# Side-chain substitutions in a minibinder against phosphohistidine phosphatase SixA

This site on the bacterial phosphohistidine phosphatase SixA poses a problem of mixed chemistry. A binder must cover hydrophobic side chains such as the target's Leu154, Trp156 and Phe157 while accommodating nearby charges and backbone polar groups, which give up water when buried.

Target sequence: MRLLVVRHAIAEDREAFARSHKDDAARPLTPDGRRKMARAAEGLKQLVPELELLAASPYKRALETAEIIAHAYGDQRVERVGELAPGAGIDRVIGWLTGQAARSTVAIVGHEPDLSQLVCALLAGSNGPFLELRKGAACLLEFPGAIGKGAATLDWFLGPKHLRRLAGDD

Starting binder, a helical protein of 79 residues: MSLARLVRRLLIDIRAVTTKLRKSGEDREELAKLLMRLSVRLQQILDRHDDEREIRRELPRFIEEEFPAIVAHADSRRR

The two are predicted to dock like this:
């Protein structure tokens, strides 16, 4: 199985949103965040042509990011996955991933610091983050065998600017 | 050749090396850090070159300079 890990795109300012809204889960992407993510999703498609599953945190900013990705992939279905919500914990995400092991390529859209903790655990089994995803950044992991801590390899890691560079003609 | 196609070719070569290093029992954290460093090098090439023609020239050169070092690292563990 290959795992495409995406951090949600640029969202509205958390503190500004909190002044007029009570639910952080409803905080949306900015117009600039949407435009940049659409370009980045075209770059993702250049490196990962097909997705068998596209899953996202139920938080609005992650769902909107996933819908932008889905559009680039020809209106791929987006699955809401509670395990990807902020603070759910990496063991719950790994448990959910093991249920997807028969799929070829799975994409997840989530949040920092949860995603960097997950990725470092999958690559090395360790606690120390040696990578961090910027908003709209992605990495691709591969599981040659069973899914679990220390079981993945890193294919690539790219920031949102570099994903947009890959969205060129063709 | 599109920039994305050049990057895909690089990634194929890196996957071949990654497979060898996993089979040799390389430390998973050290392998992840090595591959992260290669991803950072790719990002640095993309950042330095605003001209696609310069990127197309530099990307094959990166493969020639960095890929032998990855292969040499893998081979040293087989012995």
């Amino acid at each position: 199985m290959r795992l495409l890990v995406v951090r949600h795109a640029i969202a509205e300012d958390r503190e500004a949103f909190a002044r007029s809204h009570k639910d952080d889960a409803a905080r949306p992407l900015t117009p600039d965040g949407r435009r940049k993510m659409a370009r980045a999703a075209e770059g993702l498609k250049q490196l990962v042509p097909e997705l068998e599953l596209l899953a996202a945190s139920p938080y609005k900013r992650a769902l909107e990011t996933a819908e932008i990705i889905a559009h680039a992939y020809g209106d791929q279905r987006v699955e809401r996955v509670g395990e990807l919500a902020p603070g759910a914990g990496i063991d719950r995400v790994i448990g959910w991933l093991t249920g997807q092991a028969a799929r070829s390529t799975v994409a997840i859209v989530g949040h920092e610091p949860d995603l960097s903790q997950l990725v470092c655990a999958l690559l090395a089994g360790s606690n120390g983050p040696f990578l961090e995803l910027r908003k709209g950044a992605a990495c691709l992991l591969e599981f040659p065998g069973a899914i679990g801590k220390g079981a993945a390899t890193l294919d690539w890691f790219l920031g949102p600017k570099h994903l947009r560079r890959l969205a060129g003609d063709d | 050749m599109s920039l994305a196609r050049l990057v895909r070719r690089l990634l194929i070569d890196i996957r071949a090396v990654t497979t060898k290093l996993r089979k040799s029992g390389e430390d998973r954290e050290e392998l992840a850090k090595l591959l992260m460093r290669l991803s950072v090098r790719l990002q640095q090439i993309l950042d330095r070159h605003d001209d696609e023609r310069e990127i197309r020239r530099e990307l094959p050169r990166f493969i020639e300079e960095e890929f032998p070092a990855i292969v040499a690292h893998a081979d040293s563990r087989r012995r």

All structures and binding effects described here are computed, not measured. Each candidate is made from the baseline, the best design so far, and compared with it.

## 1. Arg15Gln

The Arg15Gln variant is evaluated, and the predicted verdict is beneficial. In the binder's first helix, Arg15 forms a salt bridge with target Asp155 but lies near the like charge of target Arg2. Neutral Gln15 still rests against Asp155 and hydrogen-bonds to target Glu142. Relief of repulsion may contribute, although contacts also shift elsewhere. This candidate becomes the baseline.

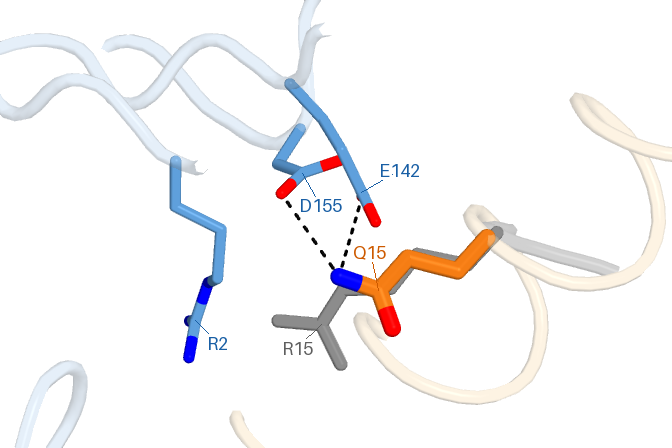
Arg15Gln beside target Arg2, Glu142 and Asp155, with the old side chain gray, the new one orange and the target's residues blue. Here and below, any dashes link polar atoms that lie close in one sampled model; only those that persist from model to model count as bonds in the text.

## 2. Glu29Arg + Leu46Val

As a result of Glu29Arg + Leu46Val, predicted affinity decreases sharply. Both lie in the second helix, where Glu29 grazes target Ala124, and Leu46 lies against target His162 and forms a backbone hydrogen bond to target Arg165. The variant has no reliable modelled pose, so the charge reversal and the shortened side chain cannot be judged separately.

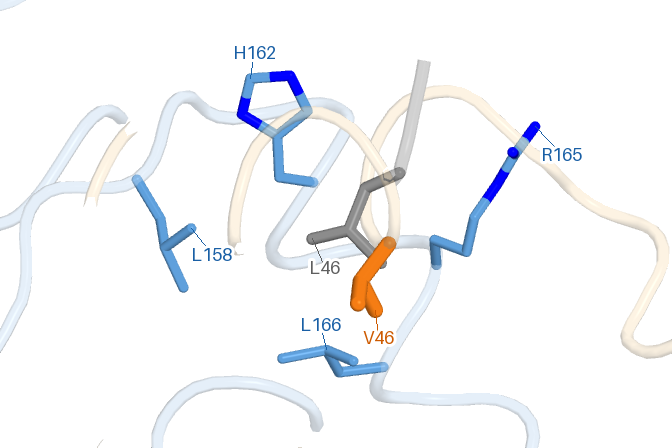
Leu46Val, overlaid on the earlier design's pose, near target Leu158, His162, Arg165 and Leu166.

## 3. Gln15Tyr

The Gln15Tyr variant's predicted affinity sinks far below the baseline. Gln15 engages target Glu142 and Asp155, whereas the tyrosine variant cannot be placed with confidence. A rigid aromatic ring may fit poorly between these acids, where a flexible hydrogen-bond donor can adapt.

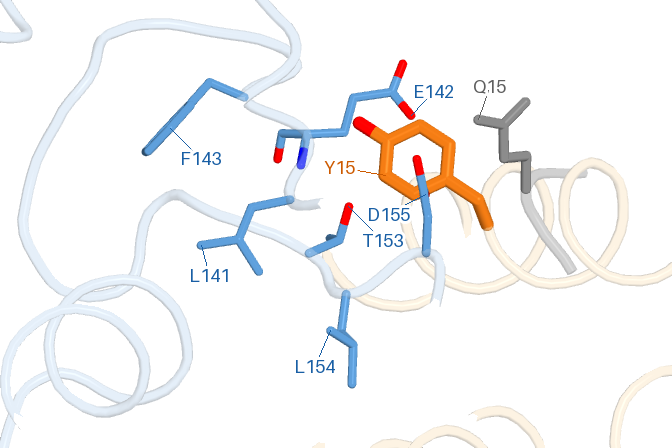
Gln15Tyr, overlaid on the earlier design's pose, near target Glu142, Leu154 and Asp155.

## 4. Ile55Glu

Ile55Glu, when placed in the baseline, shifts predicted binding very unfavorably. Ile55, in the third helix, contacts target Arg165. Glutamate might seem a natural partner for arginine, yet no dependable pose emerges. One inference is that this position needs a hydrophobic side chain, perhaps also to hold the binder's own helices together.

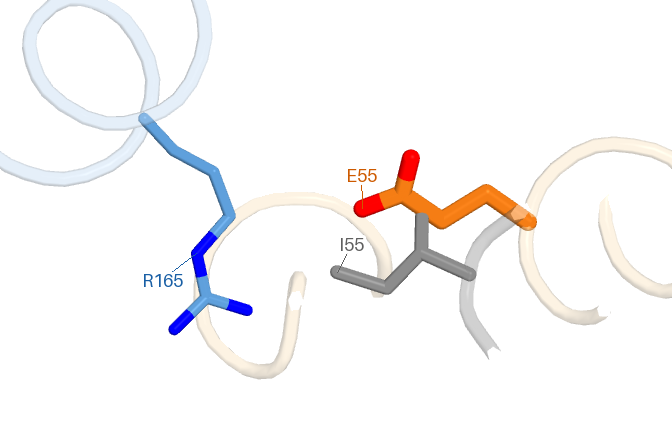
Ile55Glu, overlaid on the earlier design's pose, beside target Arg165.

## 5. Leu11Ile + Leu35Val

For Leu11Ile + Leu35Val, the computed verdict is beneficial. Leu11, in the first helix, touches target Trp156, and Ile11 reaches target Leu47 as well. In the second helix, the smaller Val35 keeps the contact with target Leu154, which binder Met36 now shares. The hydrophobic surfaces may fit more closely, though neither substitution is isolated. Both enter the baseline.

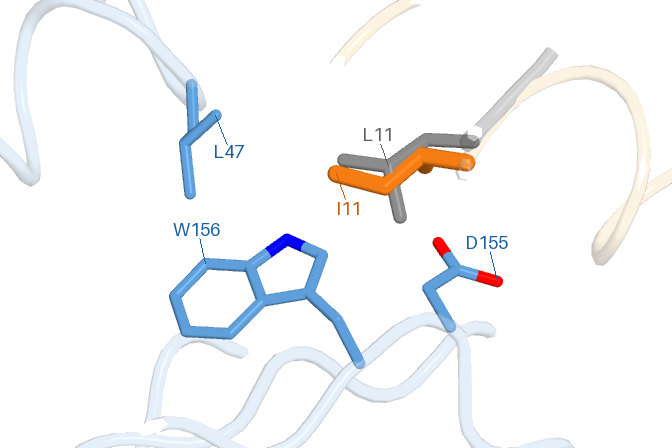
Leu11Ile among target Leu47, Asp155 and Trp156.

## 6. Gln43Met

With Gln43Met, predicted affinity holds. Gln43, in the second helix, hydrogen-bonds to the backbone of target Phe157 and touches target Leu158 and His162. Methionine gives up the bond but lies against all three residues, suggesting that nonpolar contact can compensate here. The baseline keeps glutamine.

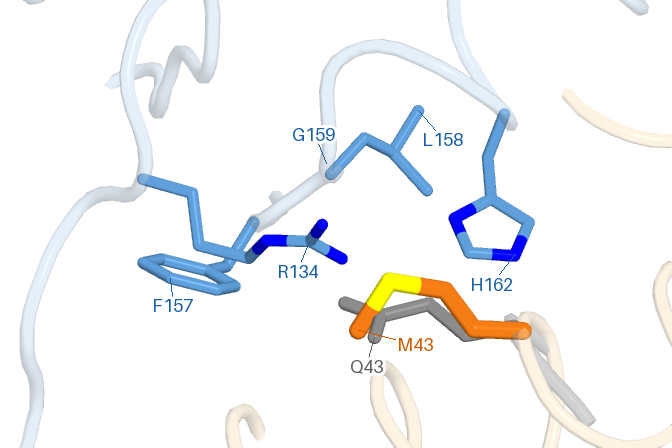
Gln43Met near target Phe157, Leu158 and His162.

## 7. Ile14Leu

The Ile14Leu variant is predicted to bind far more weakly than the baseline. Ile14, in the first helix, only brushes target Leu154 and Asp155, and Leu14 makes no persistent target contact. Binder Leu42 and Ile55 lose their contacts, but the same happens harmlessly with Gln43Met. The contacts therefore do not explain the drop; altered packing within the binder is a possibility.

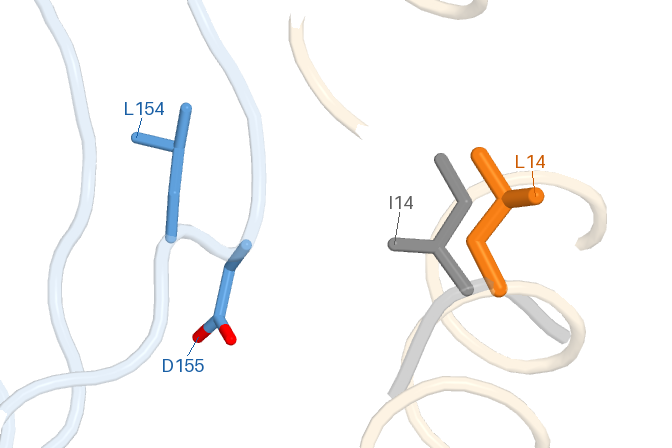
Ile14Leu beside target Leu154 and Asp155.

## 8. Arg28Trp + Val35Met

Introducing Arg28Trp + Val35Met shifts predicted binding strongly for the worse. In the second helix, Arg28 hydrogen-bonds to the backbone of target Gly150, and Val35 sits against target Leu154. The variant's placement is uncertain. Crowding by the indole ring or the longer methionine is plausible, but the pair does not distinguish them.

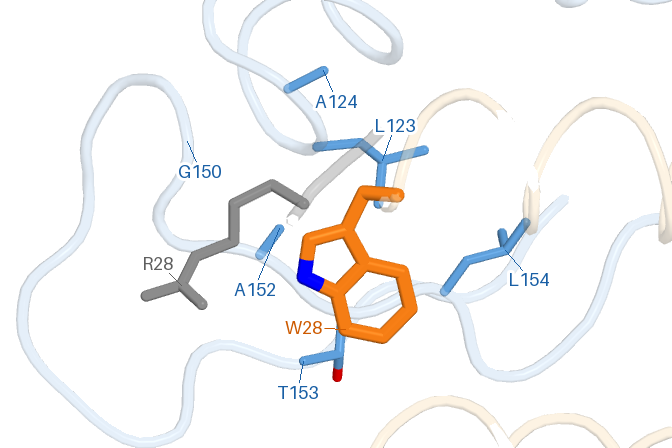
Arg28Trp near target Leu123, Ala124, Gly150 and Leu154.

## 9. Ile11Val + Ala32Phe

The predicted verdict on Ile11Val + Ala32Phe is detrimental. Val11 retains target Trp156 but no longer reaches target Leu47. In the second helix, Phe32 adds target Leu131 and Leu154 to alanine's contacts with Leu123 and Phe130. However, binder Glu29 loses its contacts and binder Ser39 its hydrogen bond. The ring may displace the helix, or the shorter valine may account for the loss.

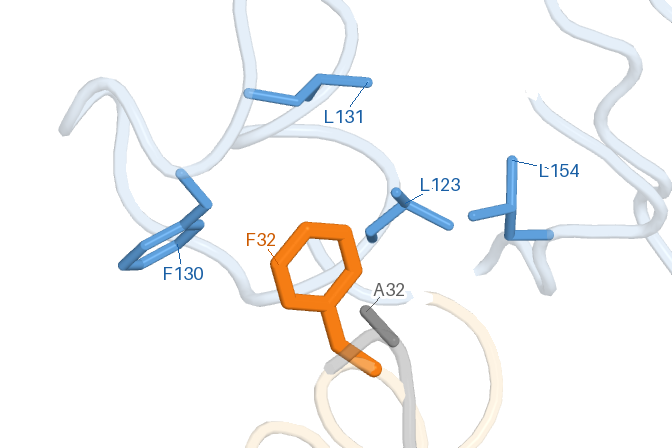
Ala32Phe among target Leu123, Phe130, Leu131 and Leu154.

## 10. Ile14Lys + Leu42Ile

As a result of Ile14Lys + Leu42Ile, computed affinity falls steeply. Lys14 loses isoleucine's marginal contacts and forms no lasting salt bridge with target Asp155. In the second helix, Ile42 loses leucine's contact with target Leu158. Either could be responsible, although the result agrees with the sensitivity already seen at position 14.

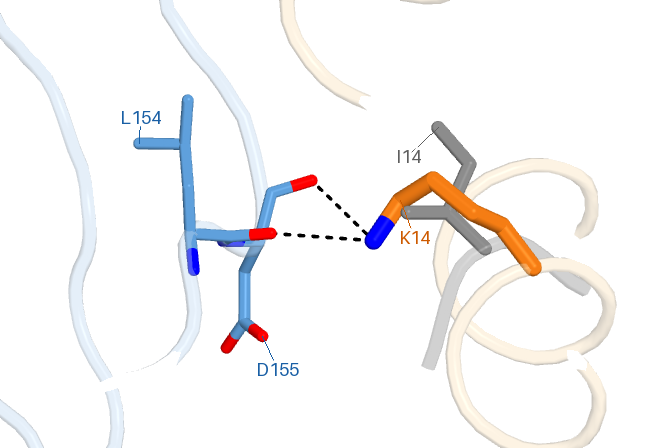
Ile14Lys beside target Leu154 and Asp155.

## 11. Arg22Tyr

The Arg22Tyr variant's predicted affinity sinks below the baseline. Both side chains rest against target Thr153 from the first helix, so the local contacts offer little explanation. In the starting design, Arg22 hydrogen-bonds to the backbone of target Ala151 and Ala152, which suggests that a flexible donor suits this loop better than a ring.

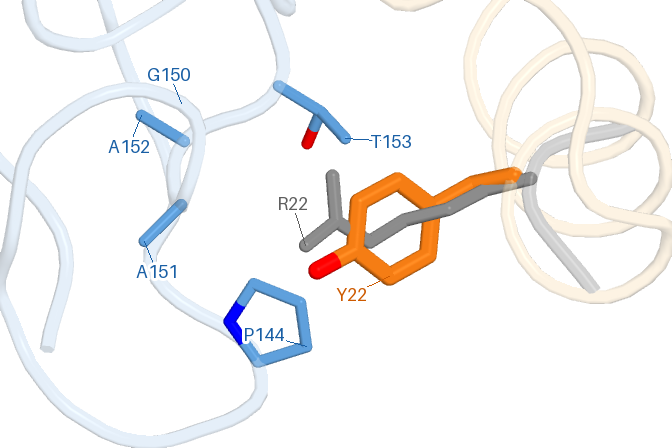
Arg22Tyr near target Pro144, Ala151, Ala152 and Thr153.

## 12. Glu29Ile + Ser39Met

Glu29Ile + Ser39Met leaves predicted binding about where it was. Ile29 keeps the contact with target Ala124 but loses target Phe130. Further along the second helix, Met39 gives up serine's hydrogen bond to the backbone of target Phe157 and lies against both that residue and target Trp156. Added nonpolar contact may offset the losses. Neither substitution is retained.

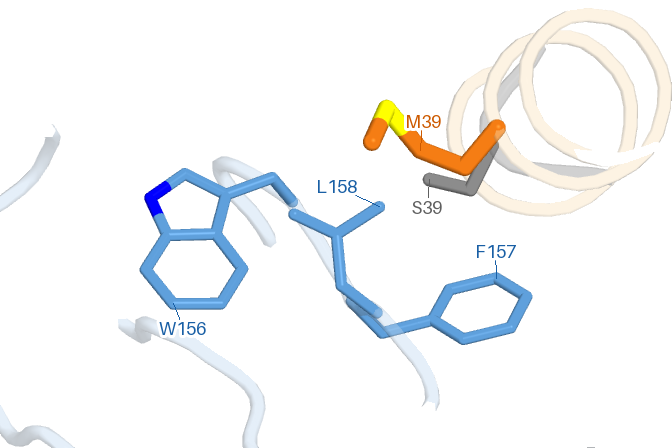
Ser39Met beside target Trp156, Phe157 and Leu158.

## 13. Leu3Ile + Val35Ala

On evaluation, Leu3Ile + Val35Ala is predicted to be beneficial. Near the start of the first helix, Leu3 contacts target Arg165, while Ile3 only skims target Leu166. Ala35 preserves the contact with target Leu154. Binder Arg8 gains a hydrogen bond to target Gln46, and binder Arg22 reaches target Ala151. Alanine favors helices and may permit a closer approach, but the credit belongs to the pair, which joins the baseline.

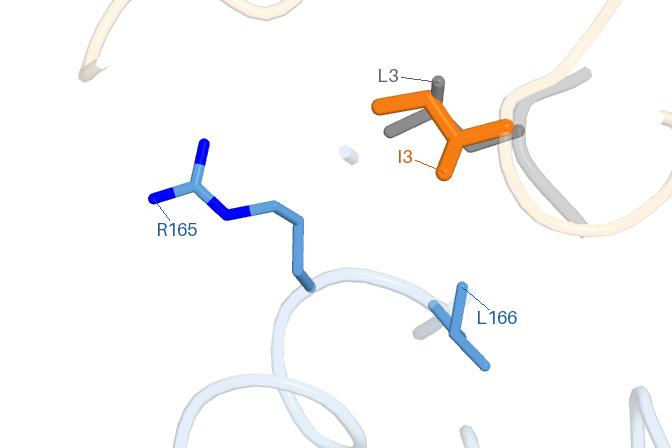
Leu3Ile near target Arg165 and Leu166.

## 14. Met36Leu + Ser39His

With Met36Leu + Ser39His, predicted affinity decreases. Leu36 keeps methionine's contacts with target Leu131 and Phe157 but exchanges target Leu154 for Phe130. His39 moves serine's hydrogen bond from the backbone of target Phe157 to that of Asp155 and touches target Trp156. Several first-helix contacts disappear, including the bond from binder Gln15 to target Glu142, so the pair may seat the binder less well.

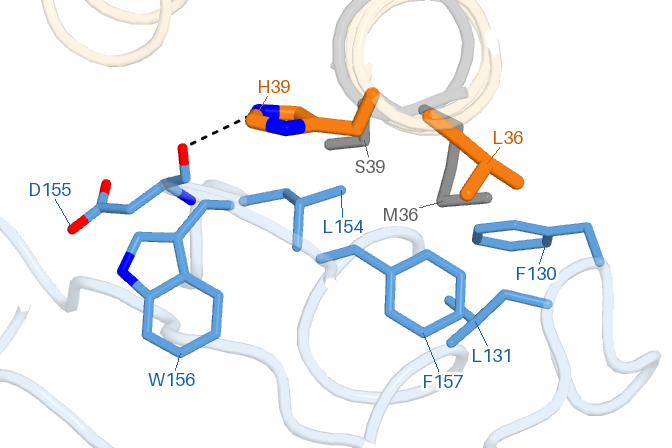
Met36Leu and Ser39His near target Phe130, Leu131, Leu154, Asp155, Trp156 and Phe157.

## 15. Gln43Ser + Ile55Lys

The Gln43Ser + Ile55Lys variant's expected affinity drops far below the baseline, and its pose is unresolved. Serine may be too short to replace glutamine's contacts with target Phe157 and His162, while lysine brings positive charge to where isoleucine meets target Arg165. The effects are not separable, but both charged residues tried at position 55 accompany large predicted losses.

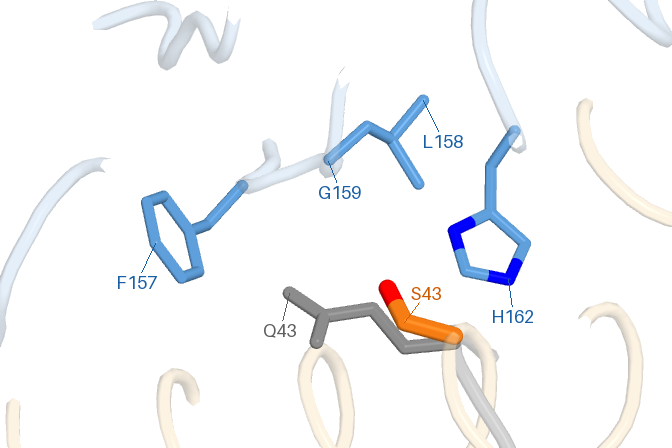
Gln43Ser near target Phe157, Leu158 and His162.

## 16. Val40Tyr + Gln43Met

Placed in the baseline, Val40Tyr + Gln43Met leaves predicted binding essentially unchanged. Val40, in the second helix, has no regular target contact, and Tyr40 only grazes target Phe157. Met43 again replaces glutamine's hydrogen bond with nonpolar contact across target Phe157, Leu158 and His162. Position 40 appears peripheral, and the baseline stands.

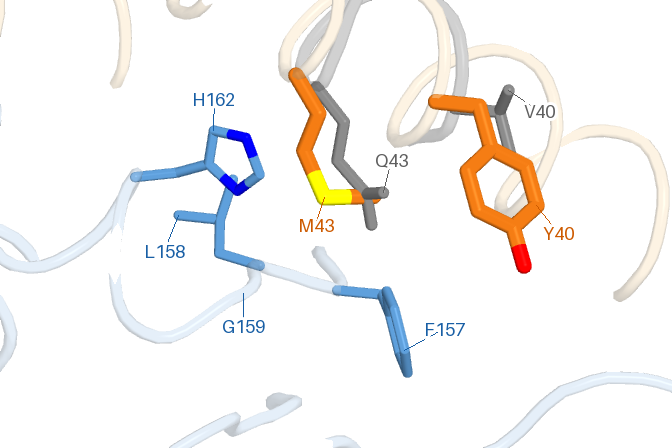
Val40Tyr and Gln43Met near target Phe157, Leu158 and His162.

## 17. Ala4Tyr

For Ala4Tyr, the computed verdict is strongly detrimental. Ala4, in the first helix, sits against target Gln46. Tyrosine keeps this contact and adds a hydrogen bond to that residue's backbone, but binder Arg8 loses a bond to Gln46 and binder Val7 loses target Leu47. The ring may prop this end of the helix away from the target.

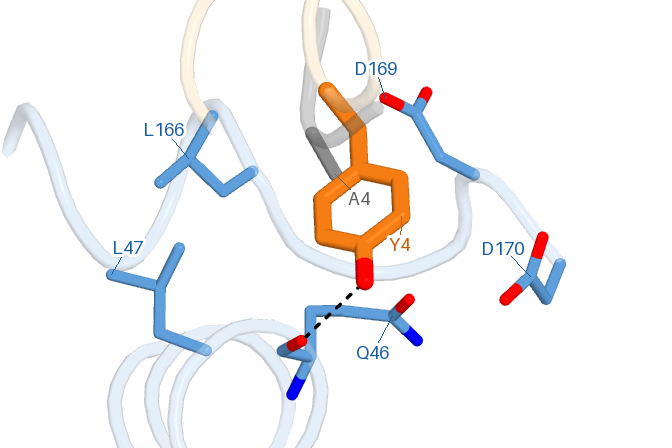
Ala4Tyr near target Gln46, Leu47 and Leu166.

## 18. Gln15Arg + Arg28Ile

After Gln15Arg + Arg28Ile, predicted affinity holds. Arg15 replaces glutamine's hydrogen bonds to target Glu142 and Asp155 with salt bridges, again approaching target Arg2. Ile28 trades arginine's bond to the backbone of target Gly150 for contact with target Ala124. The second salt bridge may offset the repulsion, or the two substitutions may cancel, so glutamine's earlier advantage may depend on context. Neither is adopted.

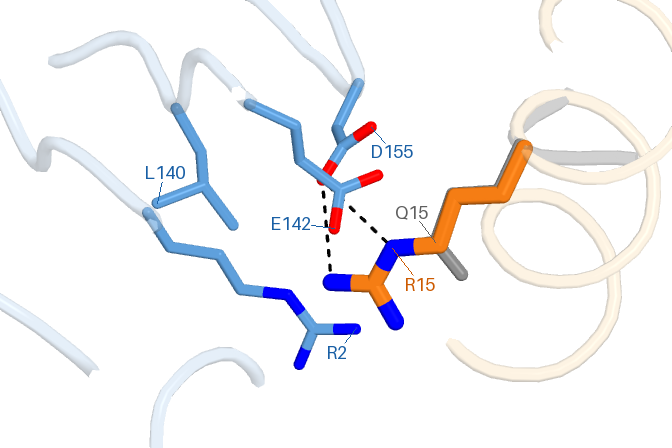
Gln15Arg among target Arg2, Glu142 and Asp155.

## The resulting design

The best design is candidate 13, which carries Leu3Ile + Leu11Ile + Arg15Gln + Leu35Ala. It has a confidently modelled interface and is predicted to bind far better than the starting design.

Final sequence: MSIARLVRRLIIDIQAVTTKLRKSGEDREELAKLAMRLSVRLQQILDRHDDEREIRRELPRFIEEEFPAIVAHADSRRR

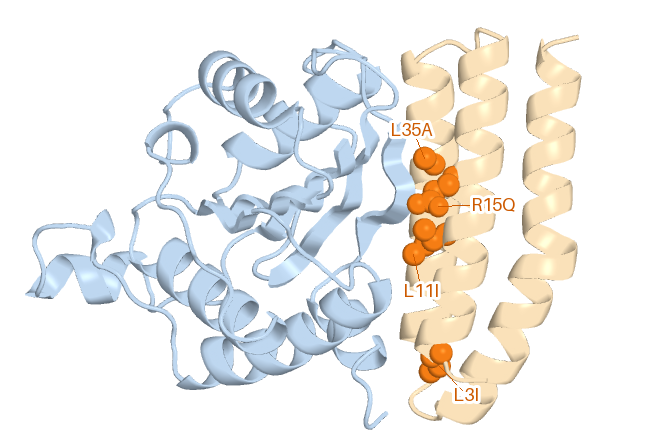
The final complex, with the target pale blue, the binder pale orange and the side chains that differ from the start as orange spheres.

## What the target asks of a binder

The predictions favor a closely fitted hydrophobic face of modest side chains. In the first helix, binder Val7 and Ile11 meet target Leu47, with Ile11 also covering target Trp156. In the second, binder Ala32, Ala35, Met36 and Leu42 cover target Leu123, Phe130, Leu131, Leu154, Phe157 and Leu158. Position 35 shrinks in two improved candidates, though each time alongside another substitution. Binder Leu46 and Ile55 meet target His162 and Arg165.

Around this face, the predictions favor flexible hydrogen-bond donors: binder Arg8 at target Gln46, Arg22 at the backbone of target Ala151, and Gln15 at target Glu142 and Asp155, where arginine can also serve in some settings. Binder Ser39 and Gln43 bond to the backbone of target Phe157. Methionine is tolerated at 43, and at 39 together with Glu29Ile, without predicted gain.

The computed results argue against tyrosine at binder positions 4, 15 and 22, charge at 55, and replacing Ile14, even with leucine. Paired substitutions cast weaker doubt on large rings at 28 and 32 and on shortening positions 11, 43 and 46. Overall, the predictions favor small side chains where the helices lie close to the target, and disfavor added bulk that wins a local contact at the expense of its neighbors.